# Interface mutations in a minibinder against a glutaredoxin domain-containing protein

The target is a glutaredoxin domain-containing protein from Pentapetalae.

Target sequence: MERISEMVSDNPVVIFSKSSCWVSHSIKSLLYGLGANLTVYDLDLITGGYEIEQALRPLGHSPTVPAVFIGGDFAGGAKEIVTLHVNGSLISKL

Starting binder sequence: SEEEAEAILEKMMGEMREMVKLYAKALLKQPGMSKKEVRKEMEELAKDWKEFLREQAKKNGIDIEEAEDAFEKAFSEALDEVLAQQ

Modelled complex:
């Protein structure tokens, strides 16, 4: 919890992901295409990634990764981010 | 191994099918979006997804022709399924 708060507060747009996950890649590509200053944390590649994944589960999105934070606030998982993008709302949050 | 490569490919195709359904359904909800327009947008996404597919196939020792064939089938089936429901 405290580590996640620091990670998402220090960077404008943060995605928690896994390095070989297709869903995570799709959301990274979407955000990069909109010009986001995206910081990527691949939980399968970092120390304590499992603990971070556990801490993300209470946010209630499915699957647990990807999880996107914008300006320190949880913006959503894959479903929420795609929905915001296609309805034109995502670009204004970046 | 060949078994590991097949399992990875199956997992990727399952995830890709879910992304196709998610994206296509979200596009169909936009005012004025026709099935033809949704198909066009999804085909543009497929170009980027094929690049990722090729990278993952190389990384995991998956035959590139096999991976591309699986992609075309899974993409087309998922998209047709969504458009038939709408």
């Amino acid at each position: 919890m405290e580590r996640i708060s620091e990670m998402v507060s220090d960077n404008p747009v943060v995605i928690f992901s896994k390095s070989s996950c297709w869903v995570s890649h799709s959301i990274k590509s979407l955000l990069y295409g909109l010009g986001a200053n995206l910081t990527v944390y691949d939980l399968d590649l970092i120390t304590g990634g499992y603990e971070i994944e556990q801490a993300l589960r209470p946010l209630g999105h499915s699957p647990t990764v990807p999880a996107v934070f914008i300006g320190g606030d949880f913006a959503g998982g894959a479903k929420e981010i795609v929905t915001l993008h296609v309805n034109g709302s995502l670009i204004s949050k970046l | 191994s060949e078994e590991e490569a097949e399992a990875i490919l199956e997992k990727m195709m399952g995830e890709m099918r879910e992304m196709v359904k998610l994206y296509a359904k979200a596009l169909l909800k936009q005012p004025g979006m026709s099935k033809k327009e949704v198909r066009k947008e999804m085909e543009e996404l497929a170009k980027d997804w094929k690049e990722f597919l090729r990278e993952q196939a190389k990384k995991n020792g998956i035959d590139i022709e096999e991976a591309e064939d699986a992609f075309e089938k899974a993409f087309s089936e998922a998209l047709d399924e969504v458009l038939a429901q709408q």

All structures and binding outcomes described here are computed predictions, with no affinity measurement behind them.

## The binder's first helix

The first mutant changes binder Glu15 to Tyr and Ala26 to Met, and is predicted to bind far worse than its parent, the starting design. In the parent, Glu15 lies against target Trp22 and hydrogen-bonds to its backbone, while Ala26 touches target Val86. The mutant cannot be placed reliably on the target. Either larger side chain might crowd the interface, and neither is kept.

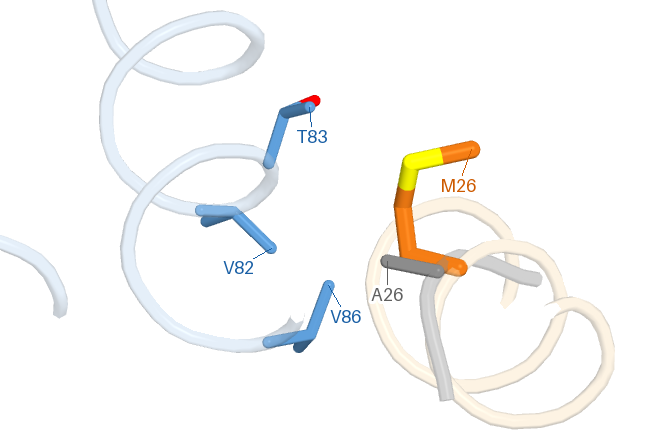
Binder Ala26 to Met beside target Val82, Thr83 and Val86, with the old side chain in gray, the new one in orange and target residues in blue. Only one of the repeated predictions is pictured each time, with dashes for its possible hydrogen bonds; the text follows the consensus of the predictions, so the two can differ.

With binder Glu15 to Gln and Tyr23 to Trp, predicted affinity increases greatly. Gln15 preserves the glutamate's contacts with target Trp22 without its charge. Trp23 still covers target Leu30 and Val82 but gives up the tyrosine's contacts with His85 and Val86, and binder Met13 now reaches target Trp22. The broader ring may suit the nonpolar patch, or the neutral amide may be easier to bury; their effects cannot be separated. This mutant becomes the parent.

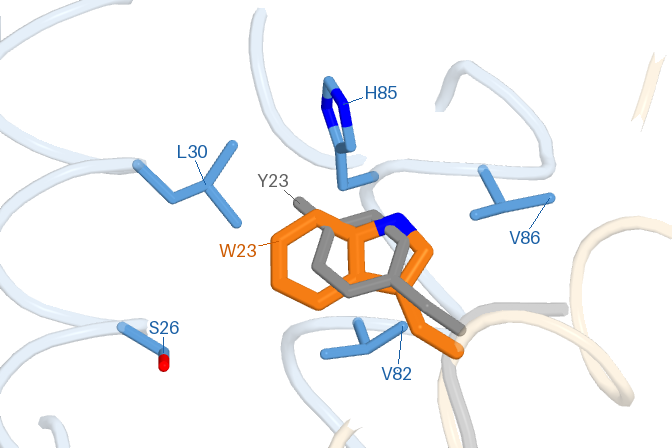
Binder Tyr23 to Trp, with target Ser26, Leu30, Val82, His85 and Val86.

Changing binder Met19 to Thr is predicted to strengthen binding substantially. In the parent, methionine touches only target Val23, whereas threonine meets both Trp22 and Val23 and hydrogen-bonds to the Val23 backbone. Binder Trp23 gains a contact with target His85 and a hydrogen bond to target Ser26, which loses its bond to binder Trp49. The short, hydroxyl-bearing side chain plausibly satisfies a backbone group while letting its neighbours settle closer. Thr19 is carried forward.

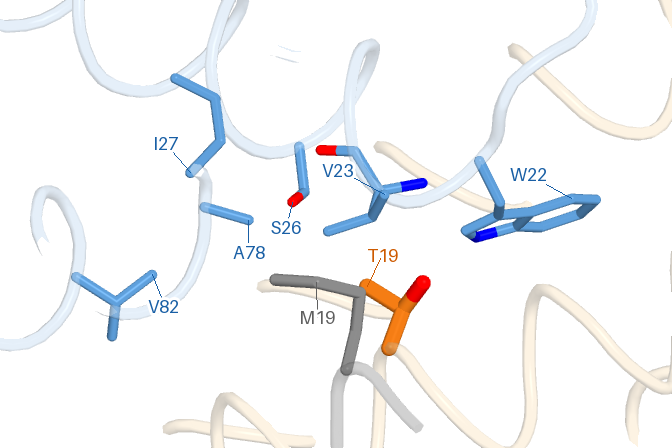
Binder Met19 to Thr among target residues including Trp22, Val23 and Ser26.

## Around target Val86 and Trp22

The pairing of binder Leu27 to Trp with Trp49 to Ile has a negative predicted effect. Trp27 rests on target Val86, which leucine only grazes, but Ile49 loses target Ser26 while keeping Trp22. Binder Asp48 trades its hydrogen bond with target His25 for one involving backbone, and binder Lys29 approaches the similarly charged target Lys79. Lost packing or repulsion could account for the decline, and the parent is retained.

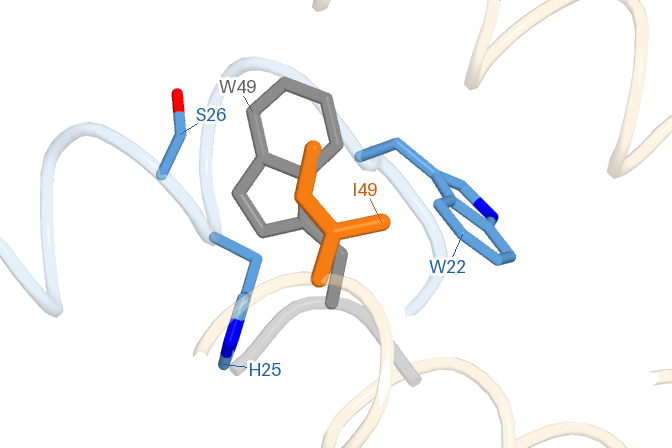
Binder Trp49 to Ile, with target Trp22, His25 and Ser26.

Mutating binder Leu27 to Tyr leaves predicted affinity about the same. The ring makes fuller contact with target Val86, and binder Gln30 reaches target Asn87. Extra contact at this edge appears to be worth little, and the mutation is not adopted.

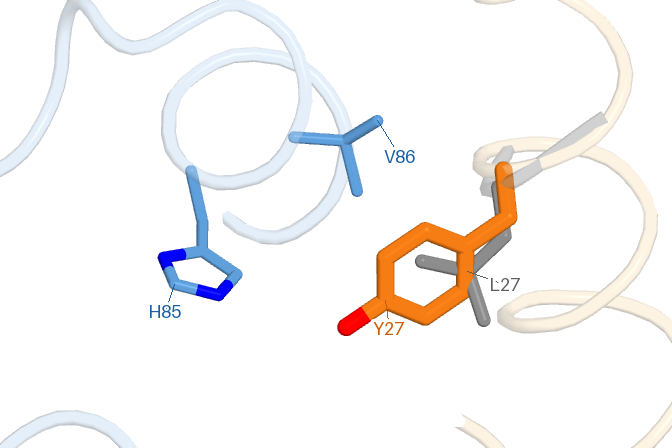
Binder Leu27 to Tyr near target His85 and Val86.

For binder Met12 to Leu combined with Lys59 to Glu, the predicted effect is neutral. Leucine takes over methionine's contact with target Trp22. Lys59 only brushes target Ser19, and Glu59 finds no lasting partner, which may explain why the charge reversal is tolerated. The parent is unchanged.

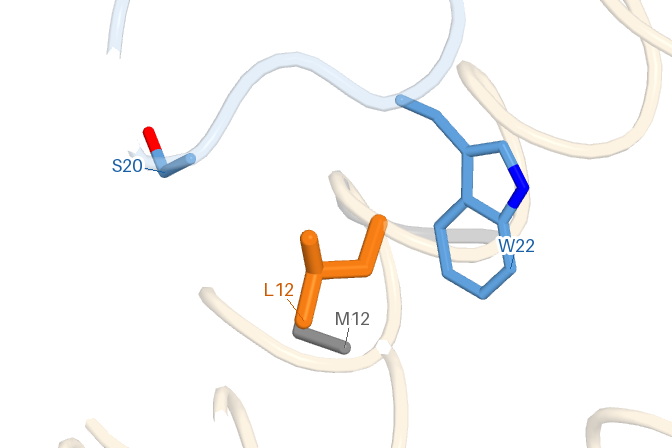
Binder Met12 to Leu beside target Ser20 and Trp22.

## Polar contacts along the target helix

A mutant carrying binder Gln15 to Asn, Gln30 to Asp and Asp48 to Trp is predicted to bind much worse. In the parent, Gln15 hydrogen-bonds to the backbone of target Trp22, Gln30 touches target Val86, and Asp48 hydrogen-bonds to target His25 and Ser29. No dependable arrangement emerges for the mutant, which is set aside. Shorter reach at 15, a charge beside valine and bulk at 48 are all possible causes.

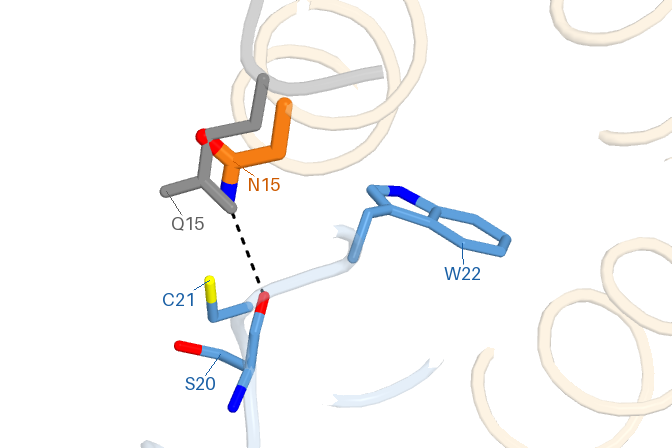
Binder Gln15 to Asn, with target Ser20, Cys21 and Trp22.

When the only mutation is binder Asp48 to Tyr, the modelled interface deteriorates sharply. Tyrosine makes only glancing contact with target His25 and Ser29, and the hydrogen bonds to both disappear. Binder Gln15 and Gln56 also lose their bonds to the target backbone at Trp22 and Ser19. A compact carboxylate seems to fit the histidine and serine in a way that a large ring cannot, so Asp48 stays.

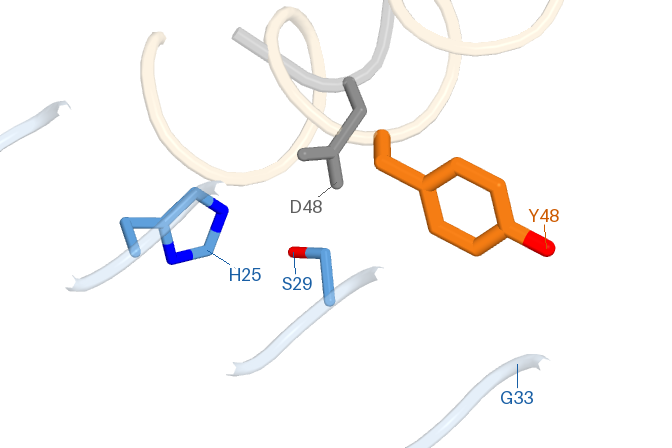
Binder Asp48 to Tyr opposite target His25, Ser29 and Gly33.

## The pocket for target Trp22 and its flanks

Together, binder Met12 to Asp, Glu41 to Ala and Trp49 to Leu are predicted to make little difference to binding. Asp12 keeps the contact with target Trp22 and adds a hydrogen bond to it, while position 41 has no stable target contact in either form. Leu49 retains target Trp22 but not Ser26. Elsewhere, binder Lys59 bonds to target Ser20, and binder Thr19 and Phe71 leave target Trp22. Gains and losses may cancel, and the parent remains.

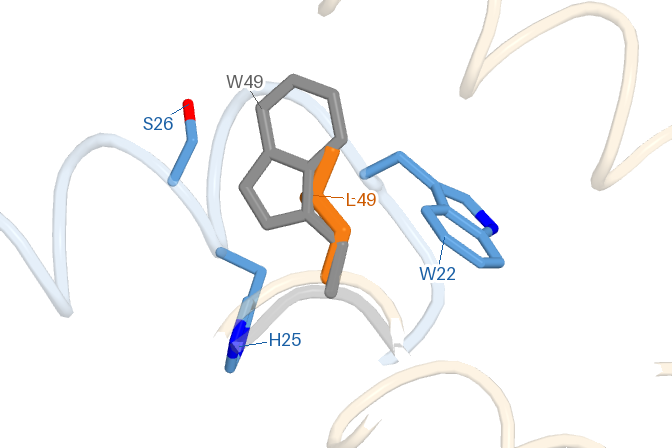
Binder Trp49 to Leu, with target Trp22, His25 and Ser26.

Predicted affinity for the combination of binder Met16 to Leu, Leu22 to Ile and Leu53 to Phe decreases steeply. Positions 16 and 53 still meet target Trp22, and Ile22 adds target Val23 to the leucine's contacts with Ala78 and Lys79. However, binder Met12, Met13 and Thr19 all lose touch with target Trp22. The reshaped pocket may seat the indole differently, but with other contacts gained, the cause is unclear. None of these mutations is kept.

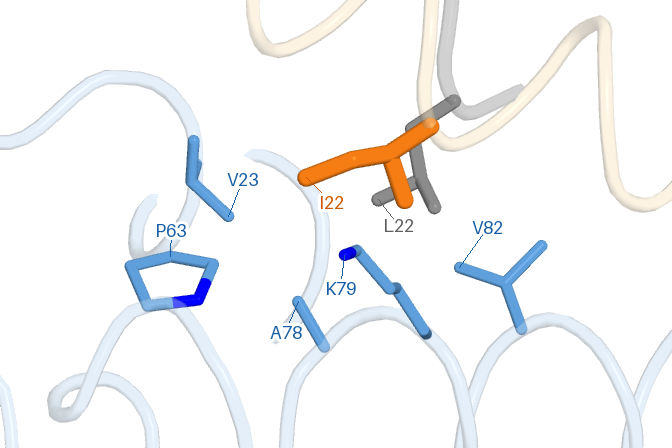
Binder Leu22 to Ile among target residues including Val23, Ala78 and Lys79.

Changing binder Phe52 to Ile and Phe71 to Val is predicted to weaken binding severely. Phe52 spans target Ser20, Cys21, Trp22 and His25, whereas isoleucine reaches only the latter two. Val71 still touches target Trp22. Binder Gln15 gains hydrogen bonds, but binder Thr19 loses its bond to the backbone of target Val23. The smaller, branched side chains probably line the pocket less completely, and both phenylalanines are retained.

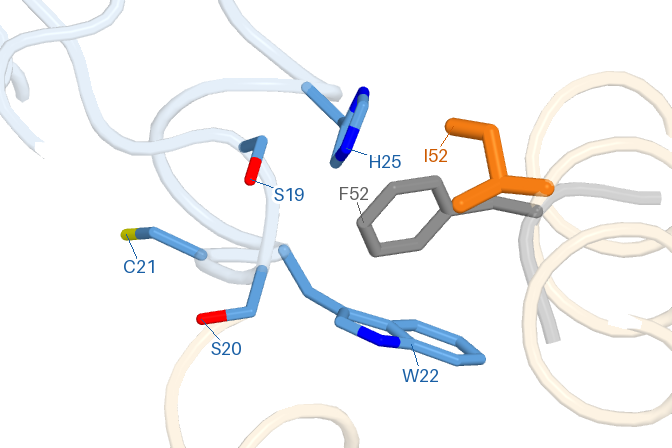
Binder Phe52 to Ile, with target Ser19, Ser20, Cys21, Trp22 and His25.

## The edges at target Val86 and Ser20

The mutant with binder Gln30 to Met is predicted to bind about as well as the parent. Both side chains lean on target Val86 from a binder loop, so a more hydrophobic partner seems to offer no advantage here. Gln30 is kept.

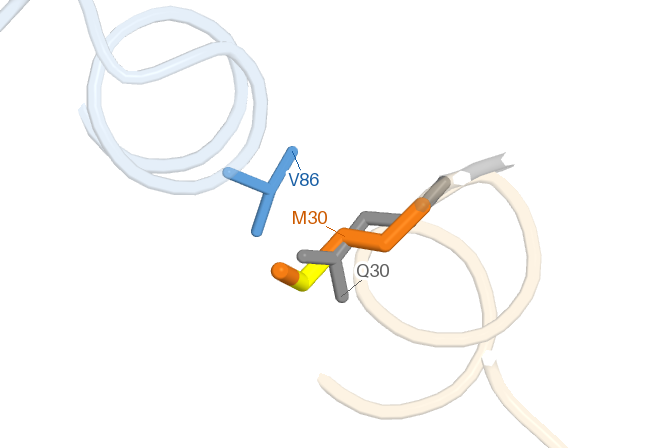
Binder Gln30 to Met next to target Val86.

Binder Ala26 to Leu, Leu53 to Val and Gln56 to Lys together have a strongly negative predicted effect. In the parent, Ala26 meets target Val86, Leu53 meets target Trp22, and Gln56 touches target Ser20 while bonding to the Ser19 backbone. The mutant's placement is too uncertain to assign contacts, and it is dropped. As with the earlier methionine, a larger residue at binder position 26 may obstruct docking, although neither is tested alone.

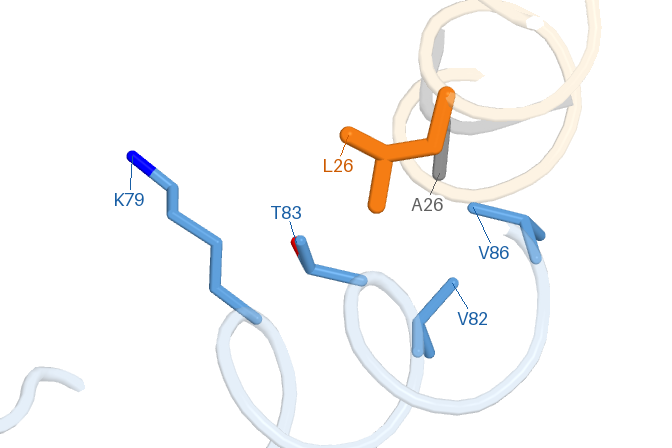
Binder Ala26 to Leu, with target Lys79, Val82, Thr83 and Val86.

With binder Gln30 to Trp, Phe52 to Ile and Gln56 to Phe, predicted affinity decreases greatly. The parent residues contact target Val86, the region from Ser20 to His25, and Ser19 and Ser20, respectively. The mutant yields no trustworthy bound structure and is not pursued. Losing the ring at 52 is a plausible contributor, but the new aromatic side chains could also interfere.

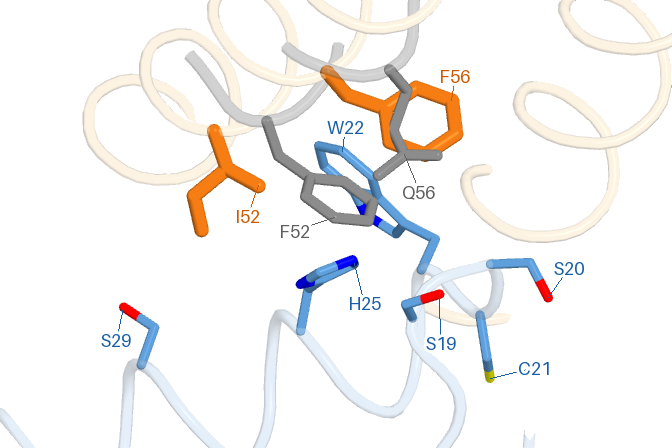
Binder Phe52 to Ile and Gln56 to Phe, with target Ser19 through Trp22, His25 and Ser29.

## Facing target His25 and Trp22

On changing binder Asp48 to Gln and Phe52 to Met, the modelled interface deteriorates markedly. Gln48 preserves the hydrogen bond to target Ser29 but not to His25. Met52 keeps target Trp22 and His25 but, like isoleucine, misses Ser20 and Cys21. Binder Thr19 again loses its backbone bond to target Val23. Merely keeping one position polar and the other hydrophobic appears insufficient, and the parent stands.

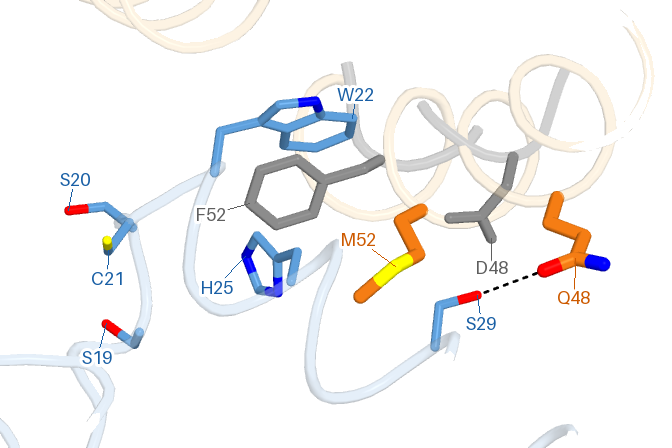
Binder Phe52 to Met and Asp48 to Gln, with target residues including Ser20, Trp22, His25 and Ser29.

A mutant combining binder Met12 to Asp, Met16 to Ala and Leu53 to Gly is predicted to bind better. Asp12 and Ala16 maintain contact with target Trp22, while Gly53 scarcely reaches it. Binder Gln15 now lies against that tryptophan, binder Thr19 and Trp49 no longer do, and binder Gln56 loses its bond to target Ser19. Smaller side chains may give the indole more room, but the contacts alone do not explain the gain. All three mutations are kept.

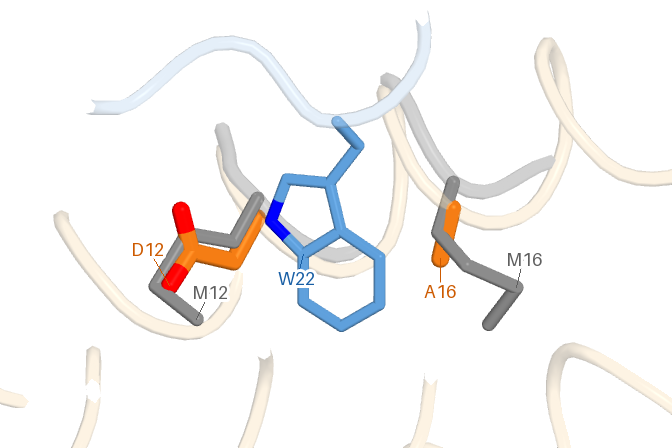
Binder Met12 to Asp and Met16 to Ala around target Trp22.

## The complete interface

This mutant is the best design overall, with a confidently modelled interface and a predicted affinity far above that of the starting binder. It carries Met12 to Asp, Glu15 to Gln, Met16 to Ala, Met19 to Thr, Tyr23 to Trp and Leu53 to Gly.

Final binder sequence: SEEEAEAILEKDMGQARETVKLWAKALLKQPGMSKKEVRKEMEELAKDWKEFGREQAKKNGIDIEEAEDAFEKAFSEALDEVLAQQ

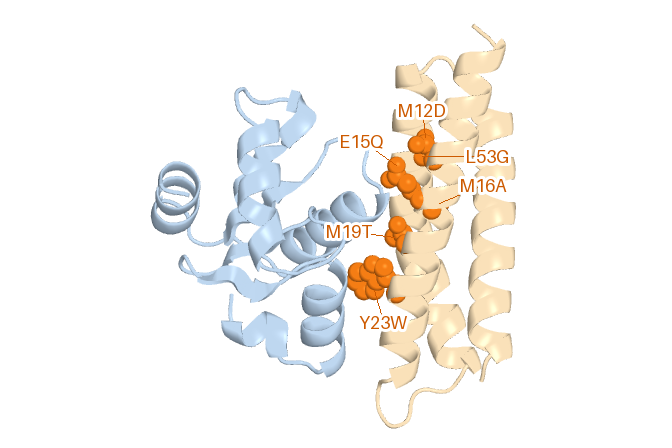
The final complex, with the target in pale blue, the binder in pale orange and side chains that differ from the start as orange spheres.

The predictions favor a binder that surrounds target Trp22 and hydrogen-bonds to the helix bearing it. The clearest evidence, from single mutations, supports two short polar side chains: binder Thr19 for the backbone of target Val23, and binder Asp48 for target His25 and Ser29. Binder Gln15 and Trp23 are favored as a pair, the amide bonding to the backbone of target Trp22 and the indole covering target Ser26, Leu30, Val82 and His85. An aromatic ring at binder position 52 also appears important, since every mutant lacking it is predicted to bind far worse, though each carries other mutations. The pocket retains binder Phe71 and does better with Asp12, Ala16 and Gly53 as a group, while binder Leu22 supplies nonpolar contact with target Ala78 and Lys79.

The predictions argue against a bulky ring at binder position 48 and, less certainly, against enlarging binder Ala26 or shrinking the phenylalanines at 52 and 71. Added bulk or hydrophobicity at binder positions 27 and 30, beside target Val86, brings no evident predicted benefit.